Student: What is the target, and where does the binder sit?

Tutor: It is CDP-diacylglycerol pyrophosphatase from Enterobacteriaceae. A nanobody is modelled against a site made largely of loops, where acidic side chains lie beside hydrophobic patches. All structures and binding effects here come from computation, not measurement.

Student: Here are the sequences, each numbered sequentially rather than by an antibody scheme.

Target: MVRHRKKYLGLFFAVLVVAGAAGGWYWHEREWKAGALWRIVSEKCVPGEQKNHNPAPCKEVNLQQGYVLLKDLNGPLQFLLMPVERITGIESPELLSPTTPNFFWDAWHERGVMAEKRGAPVPDTAISLAINSPTGRTQNQLHIHISCLRNDIRQTIDKFQYAVGAQWQPFPDNLAGEEWLARTLTPEELKNQSLFINFAQQVGGAAKQMGHFSLALVALKSGKLLALATERDLLHGNPASAEVLQDHTCAILTTPETQKP

Starting nanobody: DVQLVESGGGLVQPGGSLRLSCAASGRALSDFSSGWFRQAPGKEREFIGAISRDGGSTYYALSEKGRFTISRDNSKNTLYLQMNSLRPEDTAVYYCAAREGISVLRRGYKYWGQGTLVTVSS

Co-folded model of the target and the binder:
């Protein structure tokens, strides 16, 4: 009886040790994979620019403005705008400081890289900026996706854009099966105030829960911009991923625009 | 998780006013974004408006035209709908509803009251 109890106790401890080691290994691998973009920025792009004036693999390193621009392998025209400093994402309190670079403006300003890569014009109305929430991303270095807008999303925005004013309010219809807050703003307003700061100040409760949100920016035909935000709702399958509005294949650029009478 | 009970419905003359109440129990209304809906006979449920979880934001559907006001009293755990200048087309069952999260949205309300009937009769 004592020998059988010691045998089972030894087996129980062995199982716990293996499970603990497996759990520890899993968390290490997951954290390592989530740091890949930060390693590209900090170990390759920035040092290469500083040492050799060679930003590779980044397209650009802008030390003065505090960002890098990386061509993403997914899709022909997708780029990522990332801070040179370590900022994990939308949840970072640094984004609410007035001294932090205005990364949404930087991404909008850099959107011309899509036309450069294409070798042909990319109209503003075909472009979408997106930052995912922590639950909607796999990388823990802040990155704003510069890519094409889905054609069906363009059509829905065009239908309802005049129903959206300058204050954050519910967008009148779903976008990509989710509900969004929306507001209009000018490019000058985007330049003069970070969209992160504006959202945190204007949407009650958002400043303390920025990580529950994902933000997008698209152009309107009027020349104004439309800012969009979706709130995480994991029970209903919304991880807060503004990238769901994008089409990295850029099908919108090959779709003929219907001539209006 | 939260139980909602509407009250204050009844018969009112055109041009009159009525205040609906939605008493919450089980959890605090300050944990939710909450609002009002209505459903007239033979029509789909219509969003009236909502107040944010922190109480700092209120949104009204465009068909409101300023006749309805939503407020919340956290000390009584109660949501209110003040309706003014009532018309026969306002006749409906009025529901209060709540959703998790801080955004004021048109949809995604998980918790619902049983409704209170408002009849506006000429």
């Amino acid at each position: 009886m004592v020998r059988h109890r010691k045998k089972y106790l030894g087996l129980f401890f062995a199982v716990l040790v293996v499970a603990g080691a497996a759990g520890g290994w899993y968390w290490h691998e997951r954290e390592w994979k989530a740091g890949a973009l930060w390693r590209i920025v900090s170990e390759k792009c920035v040092p290469g620019e500083q040492k050799n004036h060679n930003p590779a693999p980044c397209k650009e390193v802008n030390l003065q403005q505090g960002y890098v621009l990386l061509k993403d392998l997914n899709g022909p025209l997708q780029f990522l705008l990332m801070p040179v400093e370590r900022i994990t994402g939308i949840e970072s309190p640094e984004l609410l400081s007035p001294t932090t670079p205005n990364f949404f403006w930087d991404a909008w300003h850099e959107r011309g890289v899509m036309a450069e890569k294409r070798g042909a014009p990319v109209p503003d109305t075909a472009i979408s900026l997106a930052i995912n929430s922590p639950t909607g991303r796999t990388q823990n270095q802040l990155h704003i996706h510069i890519s094409c807008l889905r054609n069906d999303i363009r059509q829905t925005i065009d239908k309802f854009q005049y129903a959206v004013g300058a204050q954050w309010q519910p967008f009148p219809d779903n976008l990509a099966g989710e509900e969004w807050l929306a507001r209009t703003l000018t490019p000058e307003e985007l330049k003069n105030q970070s969209l992160f700061i504006n959202f945190a100040q204007q949407v009650g409760g958002a400043a303390k829960q920025m990580g529950h949100f994902s933000l997008a920016l698209v152009a309107l035909k009027s020349g104004k911009l439309l800012a969009l935000a979706t709130e995480r709702d994991l029970l209903h399958g919304n991880p807060a991923s503004a990238e769901v509005l994008q089409d990295h294949t850029c099908a919108i650029l090959t779709t003929p625009e219907t001539q209006k009478p | 998780d939260v139980q909602l009970v509407e009250s204050g419905g009844g018969l009112v003359q055109p041009g009159g006013s009525l205040r609906l109440s939605c008493a919450a129990s089980g959890r605090a209304l300050s944990d939710f974004s909450s609002g009002w809906f209505r459903q007239a006979p033979g029509k789909e449920r219509e969003f009236i408006g909502a107040i944010s979880r922190d109480g700092g934001s209120t949104y009204y559907a465009l068909s409101e035209k300023g006749r309805f006001t939503i407020s919340r009293d956290n000390s009584k755990n109660t949501l209110y709908l003040q309706m003014n200048s009532l018309r026969p087309e306002d006749t409906a069952v009025y529901y209060c509803a709540a959703r998790e999260g801080i955004s004021v949205l048109r949809r995604g309300y998980k918790y619902w009251g049983q409704g209170t009937l408002v009849t506006v009769s000429s």

What does the first round's Leu105→Asn, in the binder's CDR3 loop, do?

Tutor: Predicted affinity falls sharply. Leucine rests against the target's Glu179 and Leu181, whereas the asparagine variant cannot be placed reliably. A small polar amide probably suits that partly greasy surface poorly. The start remains the working design.

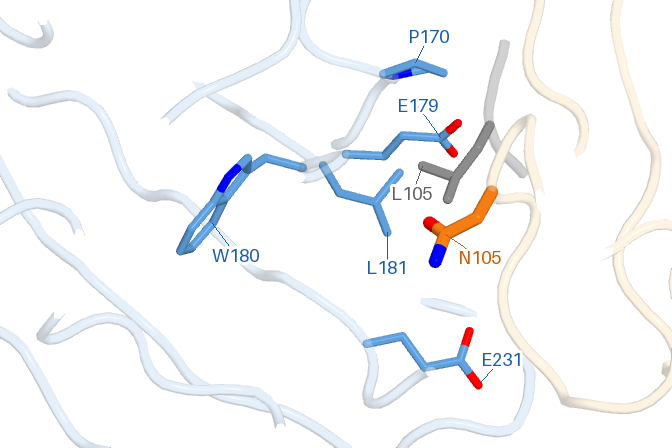
Leu105→Asn, with the old side chain gray, the new one orange, and target residues including Glu179 and Leu181 blue. These views use one predicted model apiece and draw its polar contacts as dashes; the text counts only contacts that most of the models share.

Student: What about Gly101→His, in the same loop?

Tutor: The nanobody is much less likely to bind, by the model. Glycine only grazes the target's Glu231, and with histidine no dependable arrangement emerges. There may be no room for a ring, or the loop may need glycine's flexibility.

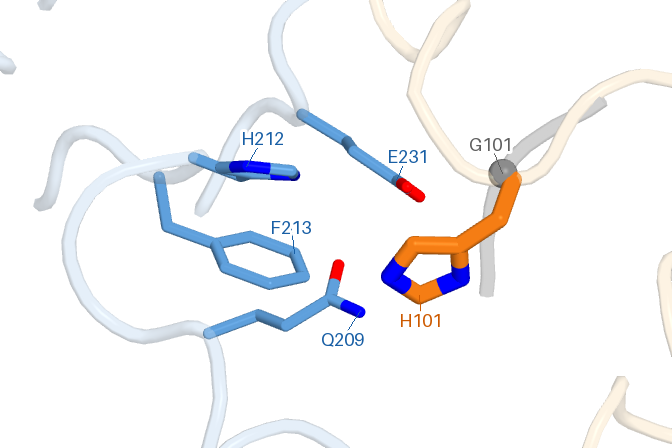
Gly101→His laid onto the earlier pose, near target Gln209, His212, Phe213 and Glu231.

Student: And Ser34→Met in CDR1 together with Leu105→Phe?

Tutor: The pair is predicted to improve binding and enters the working design. Phenylalanine keeps leucine's contacts and adds the target's Trp180, plausibly because its ring covers more surface. Binder Arg106 gains a hydrogen bond to the backbone of target Phe171, while binder Asp54 stops packing against target Gly204. Neither residue at 34 makes lasting target contact, but methionine could act indirectly, so the credit cannot be divided.

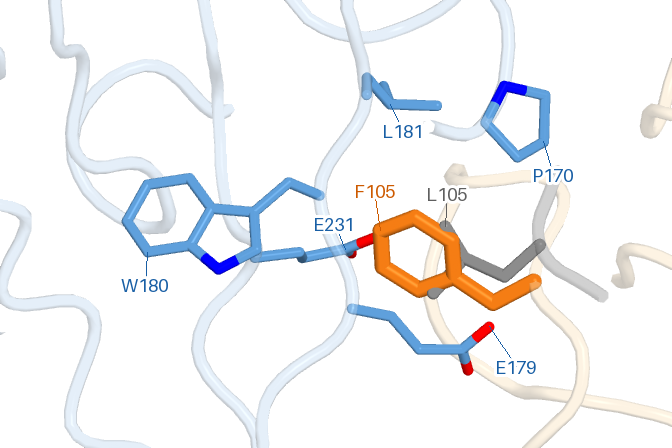
Leu105→Phe beside target Glu179, Trp180 and Leu181.

Student: How does Phe105→Ile with Arg106→Gly fare?

Tutor: It is predicted to destabilize the complex severely. Besides the ring's packing, the working design has Arg106 forming a salt bridge with target Glu179 and hydrogen bonds to the target backbone. The variant has no trustworthy placement, and losing either side chain could be responsible.

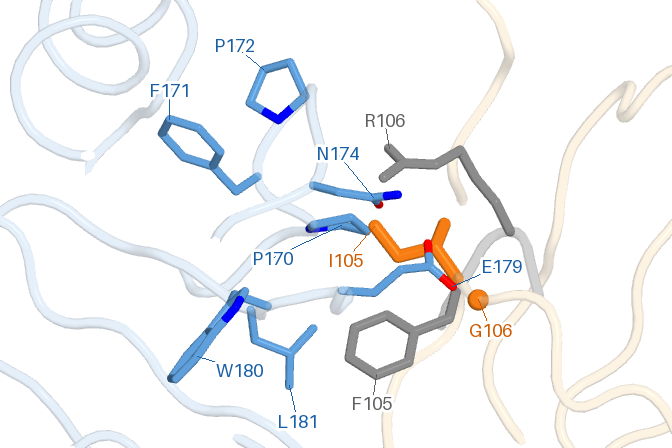
Phe105→Ile and Arg106→Gly laid onto the earlier pose, with target Phe171, Glu179, Trp180 and Leu181.

Student: What happens with Lys110→Asp, further along CDR3?

Tutor: Predicted affinity rises, and the change is kept. Lysine has no steady partner, while aspartate hydrogen-bonds to the target's His236. Either that bond or simply removing lysine might explain the gain.

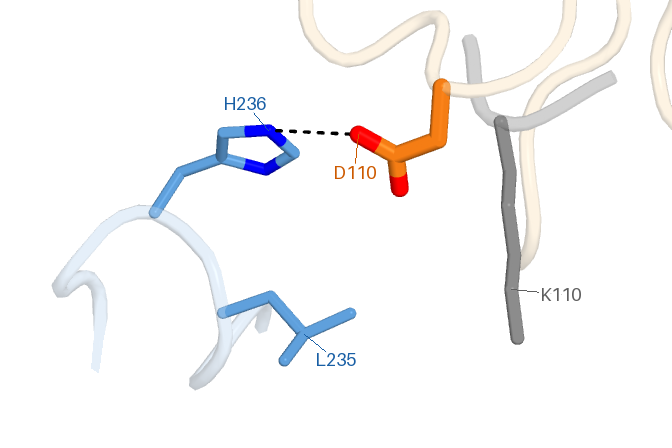
Lys110→Asp near target Leu235 and His236.

Student: And Ser103→Gly?

Tutor: That is predicted to impair binding. Serine lies against the target's Leu181 and Glu231, and bonds to Glu231 through both backbone and hydroxyl. Glycine keeps only the backbone bond. New contacts elsewhere apparently cannot replace a hydroxyl that helps pin CDR3 to that carboxylate.

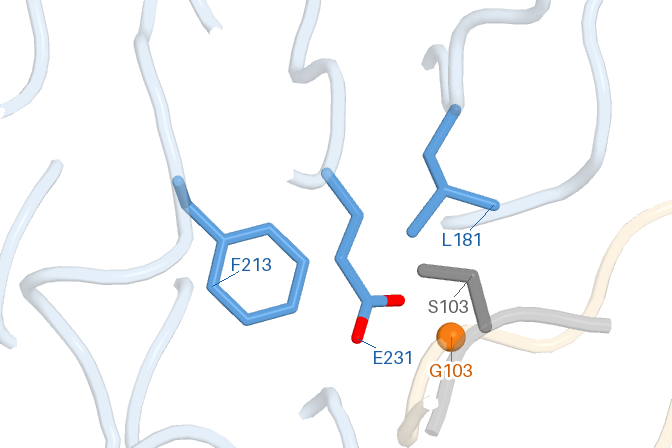
Ser103→Gly with target Leu181, Phe213 and Glu231.

Student: What comes of Arg106→Lys plus Gly108→Thr?

Tutor: Predicted affinity drops steeply. Lysine forms a salt bridge with target Asp233 instead of Glu179 and lacks arginine's bond to target Phe171. Gly108 only brushes target Asp233 and His236, while threonine bonds to Glu179. The binder shifts, and its Phe105 leaves target Glu179 and Trp180. Keeping the charge seems insufficient, though either change could drive the shift.

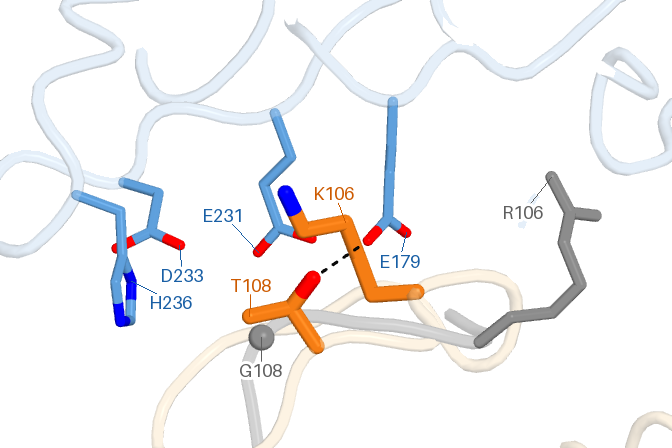
Arg106→Lys and Gly108→Thr, with the old binder laid onto the new pose, near target Glu179, Asp233 and His236.

Student: How about Ile102→Val with Gly108→Arg?

Tutor: Predicted affinity is essentially unchanged, so neither is carried forward. Isoleucine covers the target's Gly205, Ala206 and Phe213, and the shorter valine misses Ala206. Arginine gains a salt bridge to target Glu178 and contacts with target Gly177 and His236, but binder Arg99 loses its bridge to target Glu231. Gains and losses may cancel.

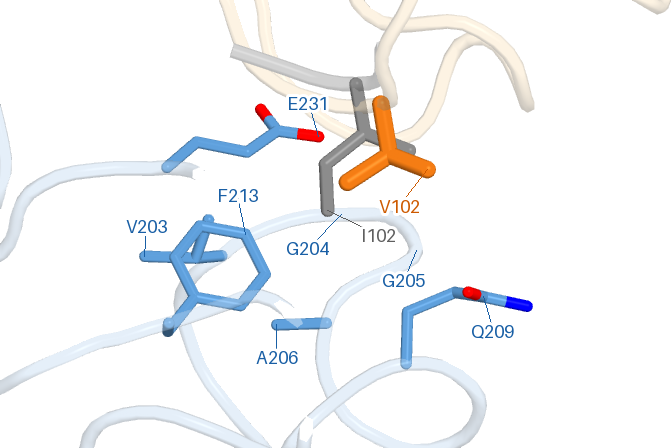
Ile102→Val among target Gly205, Ala206 and Phe213.

Student: What does Asp110→Thr do?

Tutor: By the model, the variant is about as likely to bind, and aspartate stays. Threonine gives up the bond to target His236 at no evident cost. That suggests the earlier gain owes more to removing lysine than to making this bond.

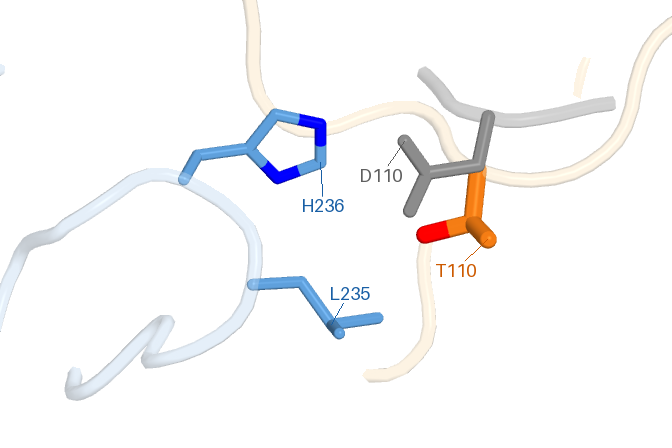
Asp110→Thr near target Leu235 and His236.

Student: And Phe105→Tyr alongside Arg107→Tyr?

Tutor: Together they are predicted to destabilize the complex. Tyr105 bonds to target Glu231 and leaves target Trp180 and Leu181, while binder Arg99 loses its salt bridge. Tyr107 retains contact with target Glu179 but bonds to the target backbone at Pro172 rather than Gly177. The hydroxyl at 105 may draw the ring off its patch, although losing a positive charge at this acidic site could also matter.

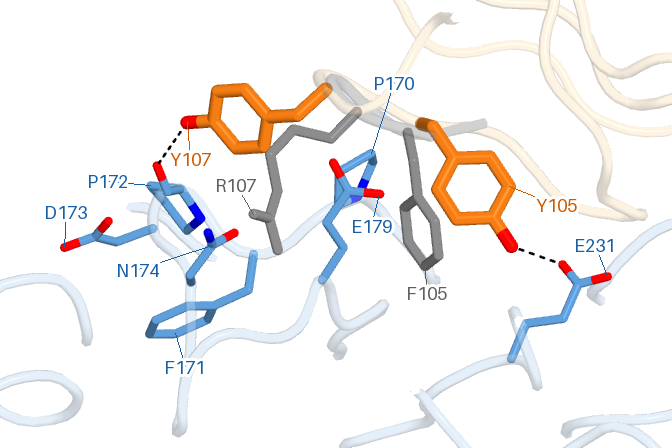
Phe105→Tyr and Arg107→Tyr with target Pro172, Glu179 and Glu231.

Student: What about Arg106→Trp alone?

Tutor: It is predicted to impair binding greatly. Tryptophan lies along the target loop from Pro170 to Asp173, but gives up arginine's bonds to target Phe171 and Glu179. Binder Arg99 also switches from target Glu231 to Glu179. Aromatic packing seems a poor substitute for arginine's charge and hydrogen bonds.

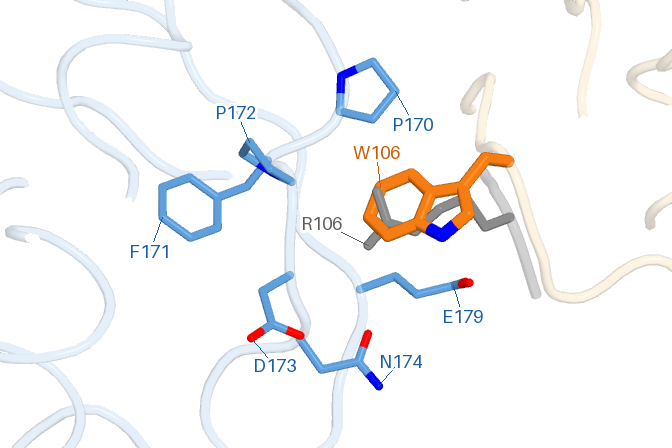
Arg106→Trp beside target Pro170, Phe171, Pro172, Asp173 and Glu179.

Student: How does Ser33→Thr, in CDR1, turn out?

Tutor: It is predicted to stabilize the complex and joins the working design. Neither residue touches the target consistently. Binder Val104 now meets target Pro170, and binder Ser103 loses packing against target Glu231. The extra methyl might nudge CDR3, but the contacts give no clear explanation.

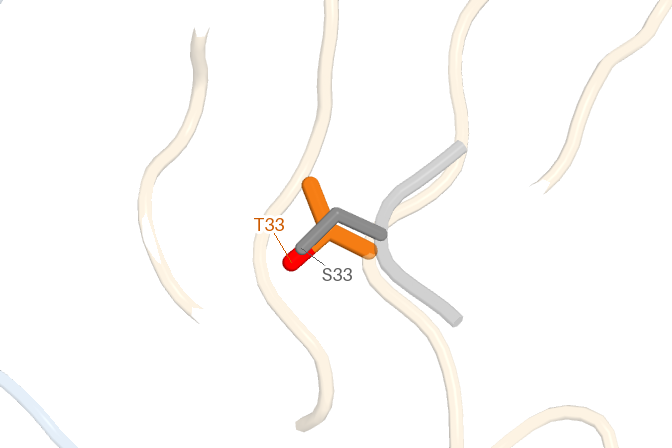
Ser33→Thr, with no target residue close enough to draw.

Student: And Ile102→Glu?

Tutor: The model makes this variant less likely to bind. Glutamate keeps the backbone bond to target Glu231 and still meets target Gly205 and Phe213, but misses Ala206. Binder Arg106 also loses its salt bridge to target Glu179. A carboxylate is probably unwelcome on a nonpolar patch beside another acid.

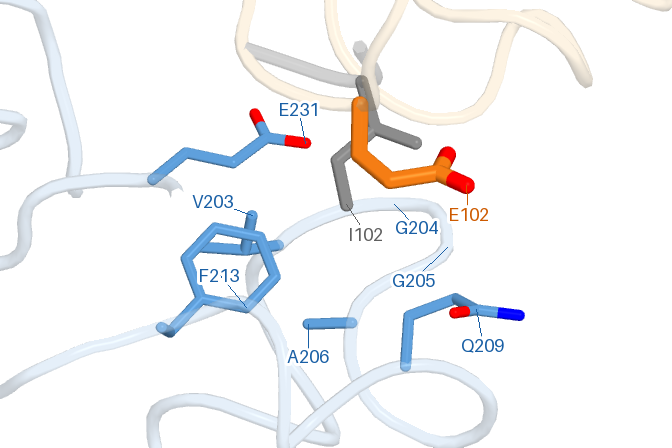
Ile102→Glu among target Gly205, Ala206, Phe213 and Glu231.

Student: What about Ile102→Val with Val104→Gly?

Tutor: There is a large fall in predicted affinity. Val102 again misses target Ala206, and Gly104 hardly reaches target Pro170, where valine packs. Since Val102 is tolerated alongside Arg108, suspicion falls on the glycine, which may also loosen the loop, but no round isolates it.

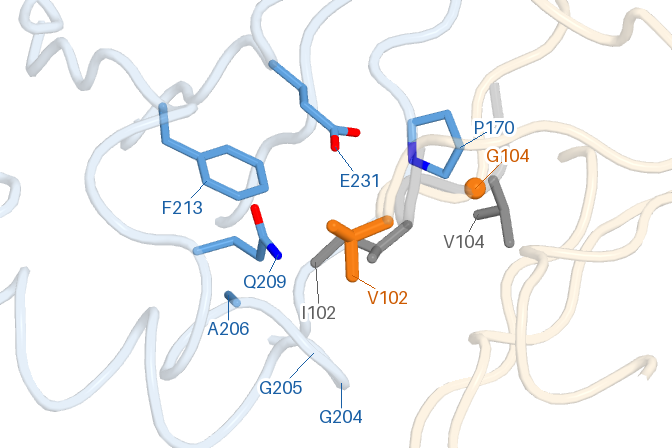
Ile102→Val and Val104→Gly with target Pro170, Ala206 and Phe213.

Student: And Ile102→Thr?

Tutor: Predicted affinity falls. The backbone bond to target Glu231 survives, but the packing against target Gly205, Ala206 and Phe213 disappears. Threonine is branched like isoleucine, yet probably too small and polar here.

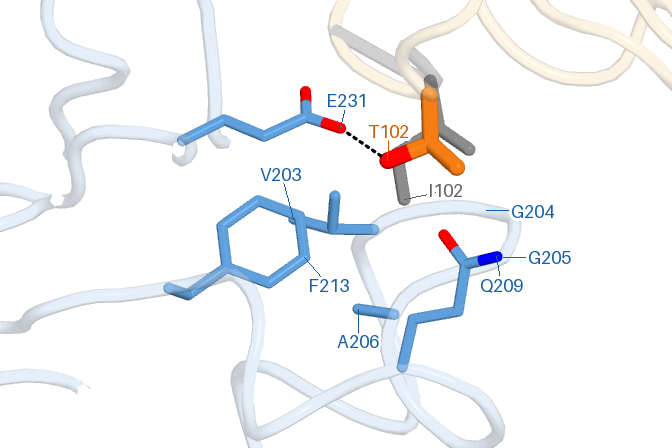
Ile102→Thr near target Gly205, Ala206, Phe213 and Glu231.

Student: Which design comes out best overall?

Tutor: The one carrying Ser33→Thr, Ser34→Met, Leu105→Phe and Lys110→Asp. By the model, it is far more likely to bind than the start, and its interface is predicted with confidence.

Its sequence is: DVQLVESGGGLVQPGGSLRLSCAASGRALSDFTMGWFRQAPGKEREFIGAISRDGGSTYYALSEKGRFTISRDNSKNTLYLQMNSLRPEDTAVYYCAAREGISVFRRGYDYWGQGTLVTVSS

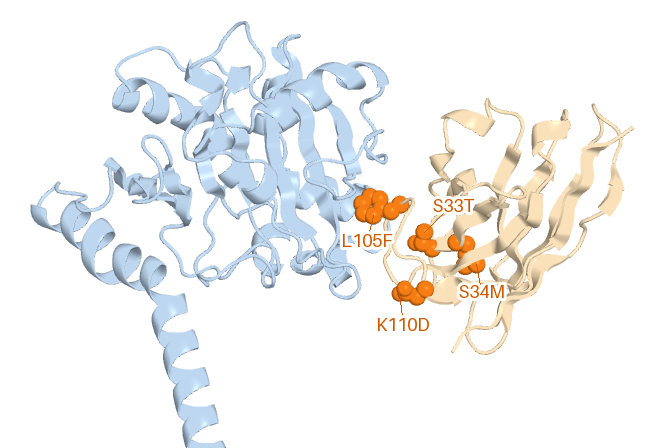
The whole final complex, with the target pale blue, the binder pale orange, and side chains that differ from the start as orange spheres.

Student: So what does this target want from a binder?

Tutor: The predictions favor a CDR3 that combines hydrophobic packing with partners for the target's acids. For packing, they favor Ile102 on target Gly205, Ala206 and Phe213, probably Val104 on target Pro170, and a large nonpolar residue such as Phe105 on target Trp180 and Leu181. For polar contacts, binder Arg99 and Ser103 hold target Glu231, while binder Arg106 and Arg107 hold target Glu179. Outside that core, they prefer threonine at binder position 33, and aspartate or threonine over lysine at 110.

In the binder, they argue against polar side chains at 102 and 105, histidine at 101, tryptophan at 106, and glycine at 103 or probably 104. New contacts are no sure gain when they displace these anchors.